# Fitting a nanobody to a charged helical surface

An isoleucine offers a rare hydrophobic foothold among the lysines and glutamates at this site on a BAR domain-containing protein from a Deltaproteobacteria bacterium. All structures and binding effects here are computed, not measured, and may be mistaken.

Target: MSERMKMLKEVAICADKFPKKTESLGGIATEAFGNKHKAQIKSLENIANTALKVSDVLDYIKRQTGKSEQDKRWKSKQLGERLLNEIREHLKKDRDTVCKRLNITAEENHLEVYLLLIREFVRQVVIHYEYEISKL

Starting nanobody: QVQLVESGGGLVQAGGSLRLSCAASGITDRINDMGWYRQAPGKERELVAGIFIVDGFGYYADSVKGRFTISRDNAKNTVYLQMNSLKPEDTAVYYCAARGFPRSSVQYWGQGTQVTVSS

Predicted structure:
């Protein structure tokens, strides 16, 4: 079994514990964006999928949350702040857990694990958002 | 399927405090978040504060941040709104609300409790 396959499996095991939070956040995103503003949550997914740095994802969320002084969508029930907190606190802890379990010590591999967890978390939030929207 | 009962409203002088309670009963295992909205005469109902059931993360309207605190008693399915430094502008009917998970897609409402802040 390749080292990369072991990494992907451990990330998947960790991400299997996300659904209650991602379902909850998907529901809040549905309330915030509705069907009309789908592009904003889809842009977050695209950035998560292509980001080479965690700051690319964090900066997008910070920027959108700052703009919503005129637009309450990212500020609705503190959605933007909640997503920042999930990435910076909980997913970072999950990264450390995965890296410790696999005895991963190189900084670049820590970053890869972190980005994989962020991508999966955002993917799940978007999936739950789309599921909620489909019921409208 | 979910009943919400508010309590703790009343009349208070500006600068005073009140604590609202909302007890949830019925089929409560699919509640996503609980909190309060308020409606003053002639105004739209607006979000005040709430709490995610999954992890206790609290959220607040800008107008109440620093003055109001949301909290939850997990054992009792009860949510509390501690309202400090009350202003006449906080006068409204406060409604407890609970949002279900996507499959139910339902927002449940209480009957409302009057909060009146006098000068």
């Amino acid at each position: 079994m390749s080292e990369r396959m072991k990494m992907l499996k451990e990330v998947a095991i960790c991400a299997d514990k996300f659904p209650k939070k991602t379902e909850s956040l998907g529901g809040i995103a549905t309330e915030a964006f509705g069907n009309k503003h789908k592009a904003q949550i889809k842009s977050l997914e695209n950035i998560a999928n292509t980001a080479l740095k965690v700051s690319d994802v964090l900066d997008y969320i910070k920027r959108q949350t700052g703009k919503s002084e005129q637009d309450k969508r990212w500020k609705s029930k503190q959605l933007g702040e909640r997503l920042l907190n999930e990435i910076r606190e909980h997913l970072k802890k999950d990264r450390d857990t995965v890296c410790k379990r696999l005895n991963i010590t190189a900084e670049e591999n820590h970053l890869e694990v972190y980005l994989l967890l962020i991508r999966e978390f955002v993917r799940q939030v978007v999936i739950h958002y789309e599921y909620e929207i489909s019921k409208l | 399927q979910v009943q919400l009962v508010e309590s703790g409203g009343g009349l208070v002088q500006a600068g005073g405090s009140l604590r609202l309670s909302c007890a949830a009963s019925g089929i409560t295992d699919r509640i996503n978040d609980m909190g309060w909205y308020r409606q003053a005469p002639g105004k739209e109902r607006e979000l005040v504060a709430g709490i995610f059931i999954v992890d206790g993360f609290g959220y607040y309207a800008d107008s109440v941040k620093g003055r109001f605190t949301i909290s939850r008693d997990n054992a009792k399915n009860t949510v509390y709104l501690q309202m400090n430094s009350l202003k006449p502008e906080d006068t409204a009917v406060y409604y407890c609300a609970a949002r279900g998970f996507p499959r139910s897609s339902v927002q449940y409402w209480g009957q409302g409790t009057q909060v009146t802040v006098s000068s």

Numbering is sequential along each chain, not by an antibody scheme. Mutations are always in the nanobody, whose binding loops are CDR1 to CDR3. Each variant is built on and compared with the reference, the best design so far.

## Variant 1

Problem: What does Y59M do in CDR2?

Solution: Predicted binding is sharply reduced. Tyr59 rests against the target's loop residues Lys77 and Gln78, whereas methionine yields no reliable pose. A flat ring probably supports those long side chains better than a flexible chain does.

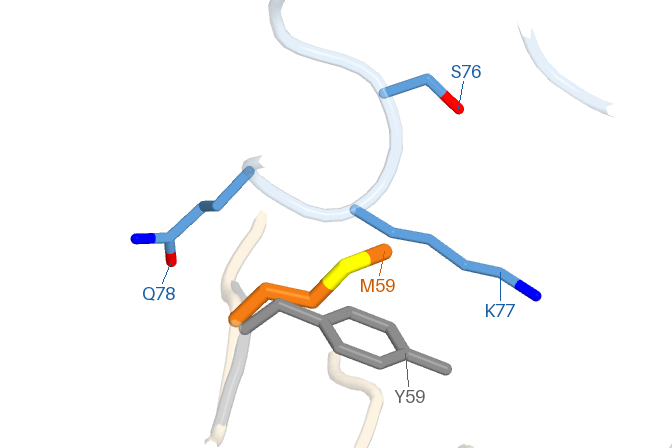
Y59M overlaid on the reference pose by target Lys77 and Gln78, with the old side chain gray, the new orange and target residues blue. Throughout, dashed lines are the polar contacts of just the one model drawn; the text counts only contacts that most of the models share.

## Variant 2

Problem: How does Y59R compare?

Solution: It scores far below the reference, with no dependable placement. Arginine removes the ring and would bring positive charge toward target Lys77.

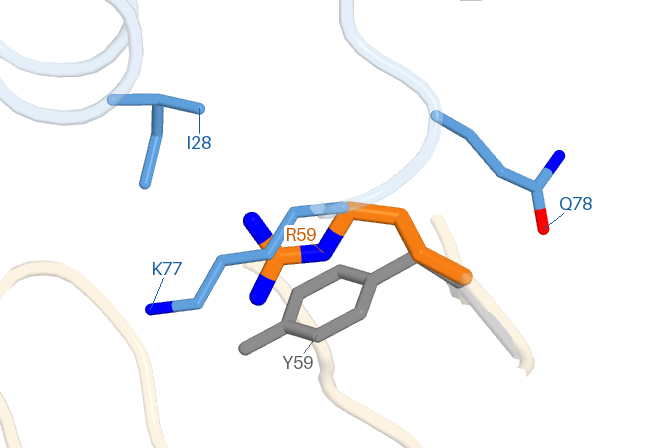
Y59R overlaid on the reference pose near target Lys77 and Gln78.

## Variant 3

Problem: What follows from V54Q in CDR2 with R99H, P102T and S104Q in CDR3?

Solution: A much weaker binder is expected. The pose shifts, Gln54 only grazes target Lys20, which Val54 packed against, and Thr102 keeps proline's contact with target Glu132 but not Glu23. His99 remains marginal. New packing, by Gln104 on target Leu136 and Arg103 on target Glu31, apparently cannot compensate.

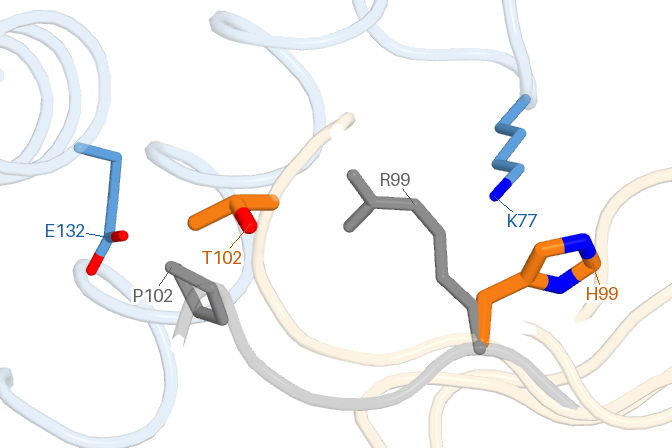
P102T and R99H near target Lys77 and Glu132, with the old binder overlaid on the new pose.

## Variant 4

Problem: How do R30K and D33F in CDR1 fare alongside Y59F and S105G?

Solution: Predicted binding falls steeply, and the pose becomes uncertain. Phenylalanine cannot reproduce Asp33's salt bridge to target Lys77, and Y59F removes a hydroxyl beside the same lysine. Either could matter, while Arg30 and Ser105 had little contact to lose.

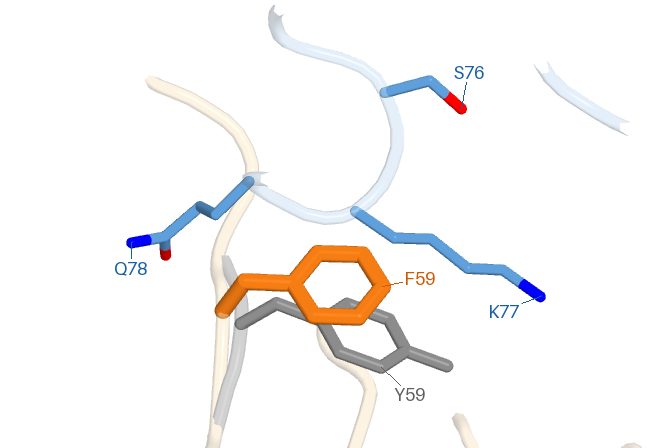
Y59F overlaid on the reference pose beside target Lys77 and Gln78.

## Variant 5

Problem: What happens when R99E and G100D add acids to CDR3?

Solution: The variant is predicted to bind more weakly. Arg99 only brushed target Glu31 and Lys77. Glu99 forms a salt bridge with the lysine but sits near the glutamate, so repulsion may offset the gain. Asp100, like the glycine, makes no lasting contact.

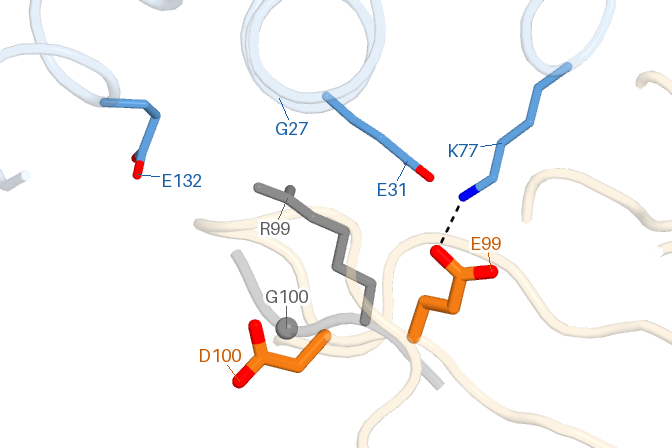
R99E and G100D near target Glu31 and Lys77.

## Variant 6

Problem: What comes of F52L and F57Y in CDR2?

Solution: The pair scores far below the reference. Phe52 covered target Ile28 and Phe57 lay against target Arg82. With one ring removed and the other given a hydroxyl, no convincing pose emerges, and the two effects cannot be separated.

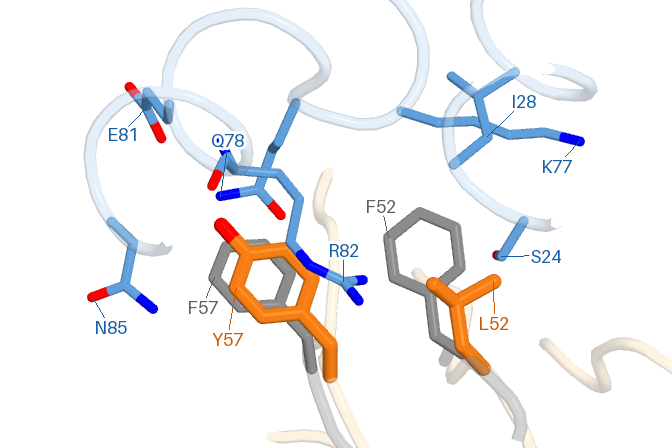
F52L and F57Y near target Ile28, Gln78 and Arg82.

## Variant 7

Problem: How do N32R in CDR1 and F101Y in CDR3 affect the design?

Solution: They are predicted to diminish binding greatly, leaving the complex ill-defined. Asn32 hydrogen-bonds to target Ser24 at close range, where arginine may be too long. Tyrosine also alters the ring that lay on target Glu23.

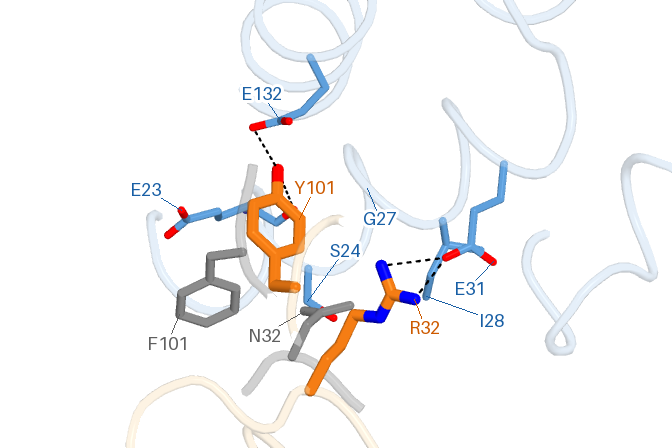
N32R and F101Y near target Glu23 and Ser24.

## Variant 8

Problem: What about two leucines, F52L and F101L?

Solution: Predicted binding is improved, and this becomes the reference. Leu52 keeps target Ile28 and adds Arg82, while Leu101 keeps target Glu23. Asn32 gains a hydrogen bond to the backbone of target Ser24, Val54 packs on that serine, and Phe57 reaches target Gln78. Smaller side chains may let the loops settle closer. In hindsight, F57Y looks the likelier problem in variant 6.

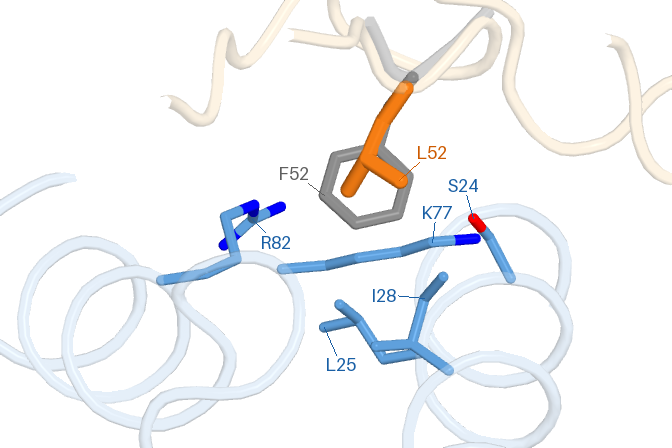
F52L near target Ile28 and Arg82.

## Variant 9

Problem: What is the effect of N32G?

Solution: A far weaker binder is expected. Glycine loses both hydrogen bonds to target Ser24 and hardly reaches it. The pose shifts and Val54 also leaves the serine, suggesting that the asparagine anchors its neighbors.

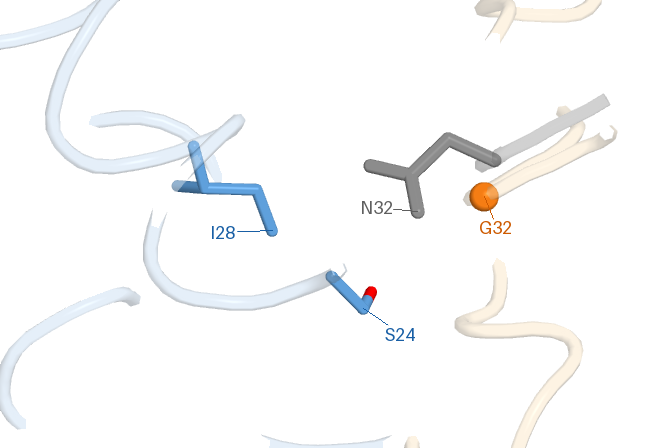
N32G beside target Ser24 and Ile28.

## Variant 10

Problem: How does Y59R fare with the two leucines present?

Solution: It again scores far below the reference and finds no trustworthy pose. Tyr59's packing on target Lys77 and Gln78 appears just as necessary here.

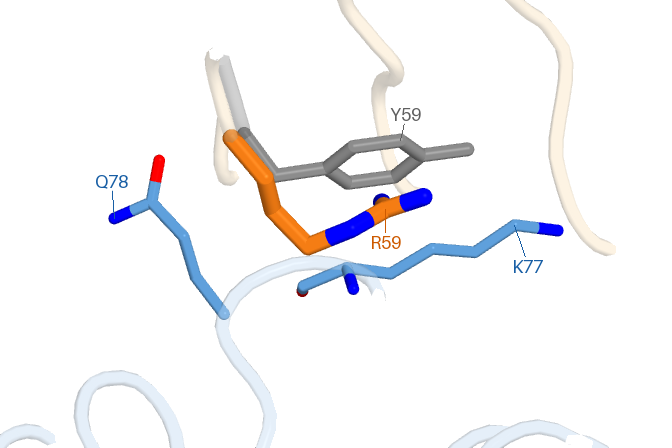
Y59R overlaid on the reference pose by target Lys77 and Gln78.

## Variant 11

Problem: What does N32K do?

Solution: Predicted binding drops heavily, and the placement is unresolved. Lysine can donate hydrogen bonds, but probably overshoots the short span that asparagine bridges to target Ser24.

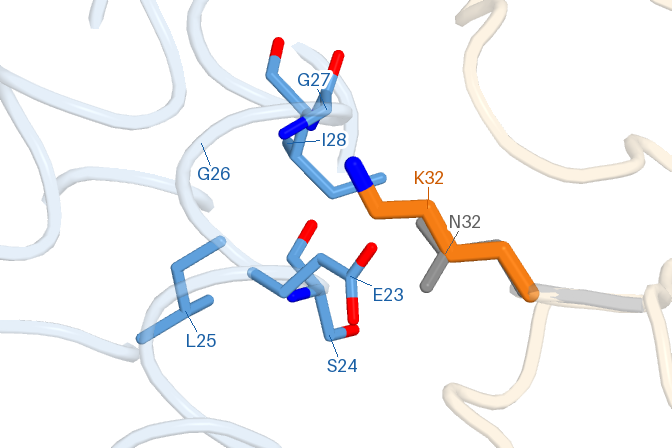
N32K overlaid on the reference pose near target Ser24 and Ile28.

## Variant 12

Problem: Where do L52T and D55L lead in CDR2?

Solution: The variant is predicted to bind much more weakly. Leu52's packing on target Ile28 and Arg82 disappears, as does Asp55's salt bridge to that arginine. The nanobody docks differently, with both new residues on target Glu112 and Leu55 also on target Leu115 and Leu116. Fresh contacts need not mean a better fit.

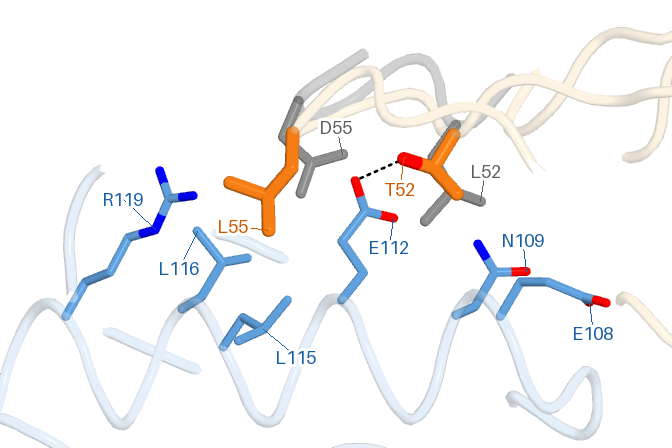
D55L and L52T near target Glu112, Leu115 and Leu116, with the old binder overlaid on the new pose.

## Variant 13

Problem: What results from N32S, L52M, Y59L and L101G, spanning all three loops?

Solution: The combination scores far below the reference, without a credible pose. It disturbs contacts with target Ser24, Ile28, the Lys77 loop and Glu23 at once, so no single cause stands out.

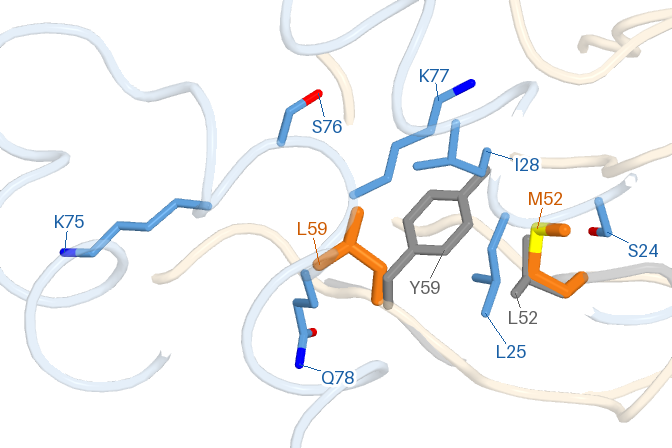
L52M and Y59L overlaid on the reference pose near target Ile28, Lys77 and Gln78.

## Variant 14

Problem: How does D55V combine with Y59R?

Solution: Predicted binding is greatly reduced, with no clear docking. Valine cannot keep Asp55's salt bridge to target Arg82, but Y59R does this much damage alone, so we learn little about position 55.

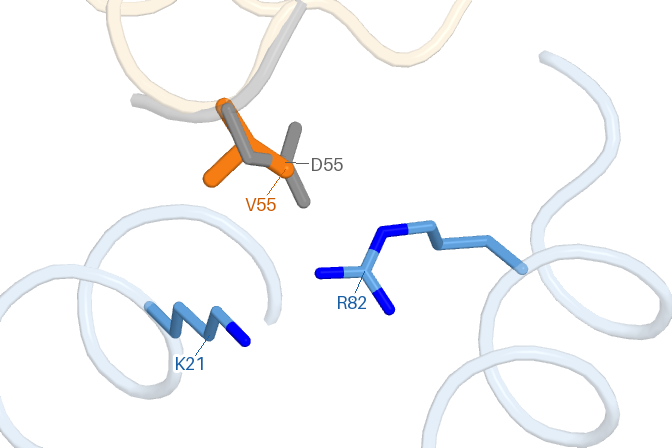
D55V overlaid on the reference pose near target Lys21 and Arg82.

## Variant 15

Problem: What does R99T do in CDR3?

Solution: It is predicted to boost binding and is carried forward. In the outgoing reference, Arg99 forms a salt bridge with target Glu31 but lies near target Lys77. Threonine scarcely meets either. Between opposite charges, a short neutral residue may avoid the repulsion that either arginine or glutamate incurs.

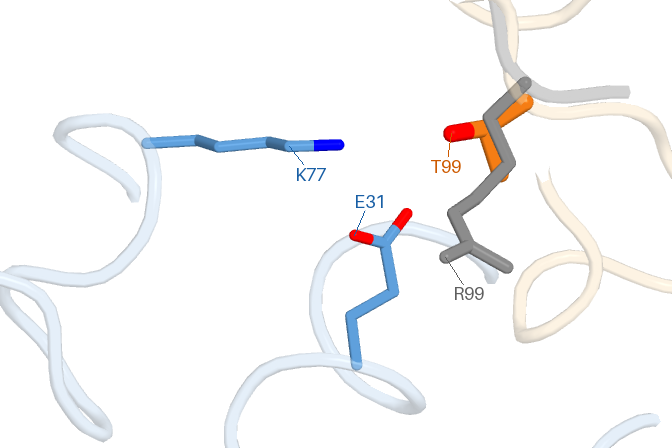
R99T near target Glu31 and Lys77.

## Variant 16

Problem: What follows from G56D in CDR2 with G100L, V106G and Q107D in CDR3?

Solution: A stronger binder is expected, and all four mutations join the reference. None of these positions contacts the target steadily, before or after. Arg103 gains packing on target Glu132, perhaps through a change in loop shape, but the contacts do not show which mutation helps.

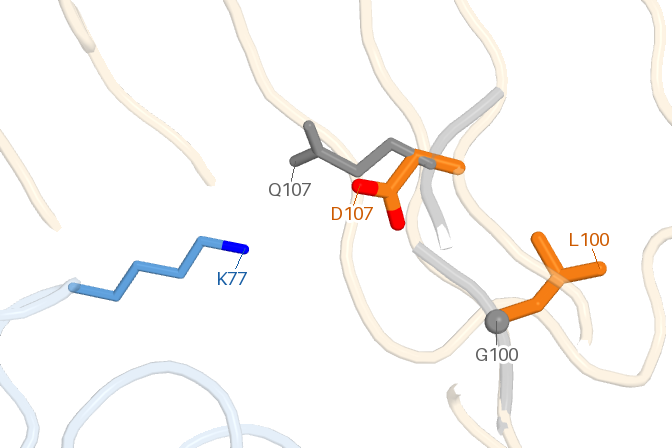
Q107D and G100L, shown with target Lys77.

## Variant 17

Problem: How do the aromatic mutations N32F, V54Y, D55F and Y59F fare?

Solution: They are predicted to diminish binding severely. Phe55 packs on target Lys21, Leu25, Arg82 and Glu86, but gives up the salt bridge. Phe32 touches target Ser24 without hydrogen bonds, Tyr54 retains target Lys20 but not Lys21 or Ser24, and Phe59 loses target Gln78. Framework Tyr60's backbone hydrogen bond to that glutamine also goes. Added bulk seems a poor substitute for polar pairing.

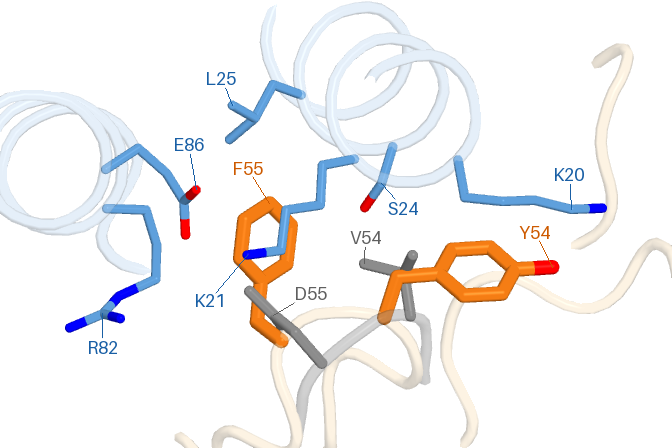
D55F and V54Y near target Lys20, Lys21, Arg82 and Glu86.

## Variant 18

Problem: What happens with L52F, T99S, L101F and D107Q?

Solution: The variant scores far below the reference. Both rings keep the leucines' partners, Phe101 adds target Glu132, Ser99 hydrogen-bonds to target Lys77, and Gln107 stays out of contact. However, Asn32 loses its bond to the backbone of target Ser24, Val54 leaves that serine, and Arg103 stops packing on target Glu132. This partly reverses variant 8, suggesting that the rings hinder close seating.

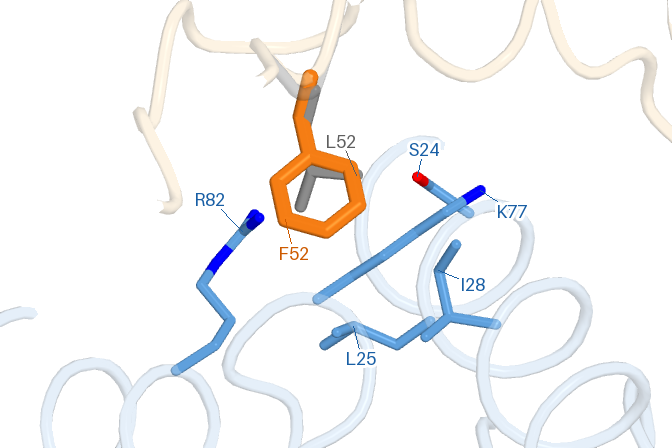
L52F near target Ile28 and Arg82.

## What this target wants

The overall best is variant 16, carrying F52L, G56D, R99T, G100L, F101L, V106G and Q107D. It has a confidently modelled interface and is predicted to bind far more tightly than the start.

Final nanobody: QVQLVESGGGLVQAGGSLRLSCAASGITDRINDMGWYRQAPGKERELVAGILIVDDFGYYADSVKGRFTISRDNAKNTVYLQMNSLKPEDTAVYYCAATLLPRSSGDYWGQGTQVTVSS

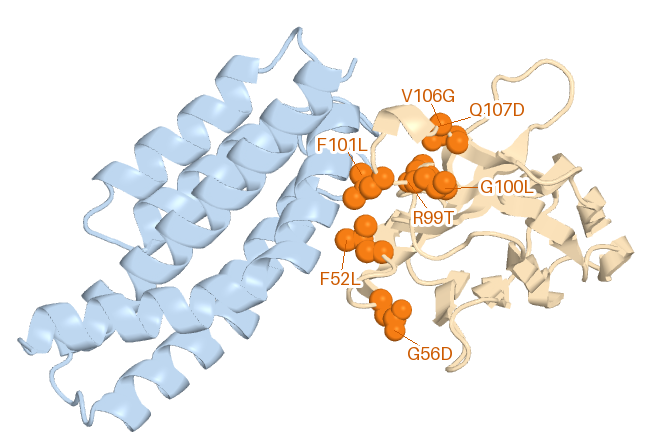
The final complex, with the target pale blue, the nanobody pale orange and side chains that differ from the start as orange spheres.

The predictions most clearly favor asparagine at 32, hydrogen-bonded to target Ser24, and tyrosine at 59, against target Lys77 and Gln78. They also favor compact hydrophobic residues: Leu52 on target Ile28 and Arg82, Leu101 on target Glu23, and Val54 along target Lys20, Lys21 and Ser24. Phe57 adds a ring against target Gln78 and Arg82.

Salt bridges complete the modelled interface, although none is tested alone: Arg30 to target Glu23, Asp33 to target Lys77, Asp55 to target Arg82, and Arg103 to target Glu31. At 99, between opposite target charges, neutral threonine is preferred.

The predictions argue against glycine or long basic residues at 32, methionine or arginine at 59, charge at 99, and crowding this polar surface with extra rings.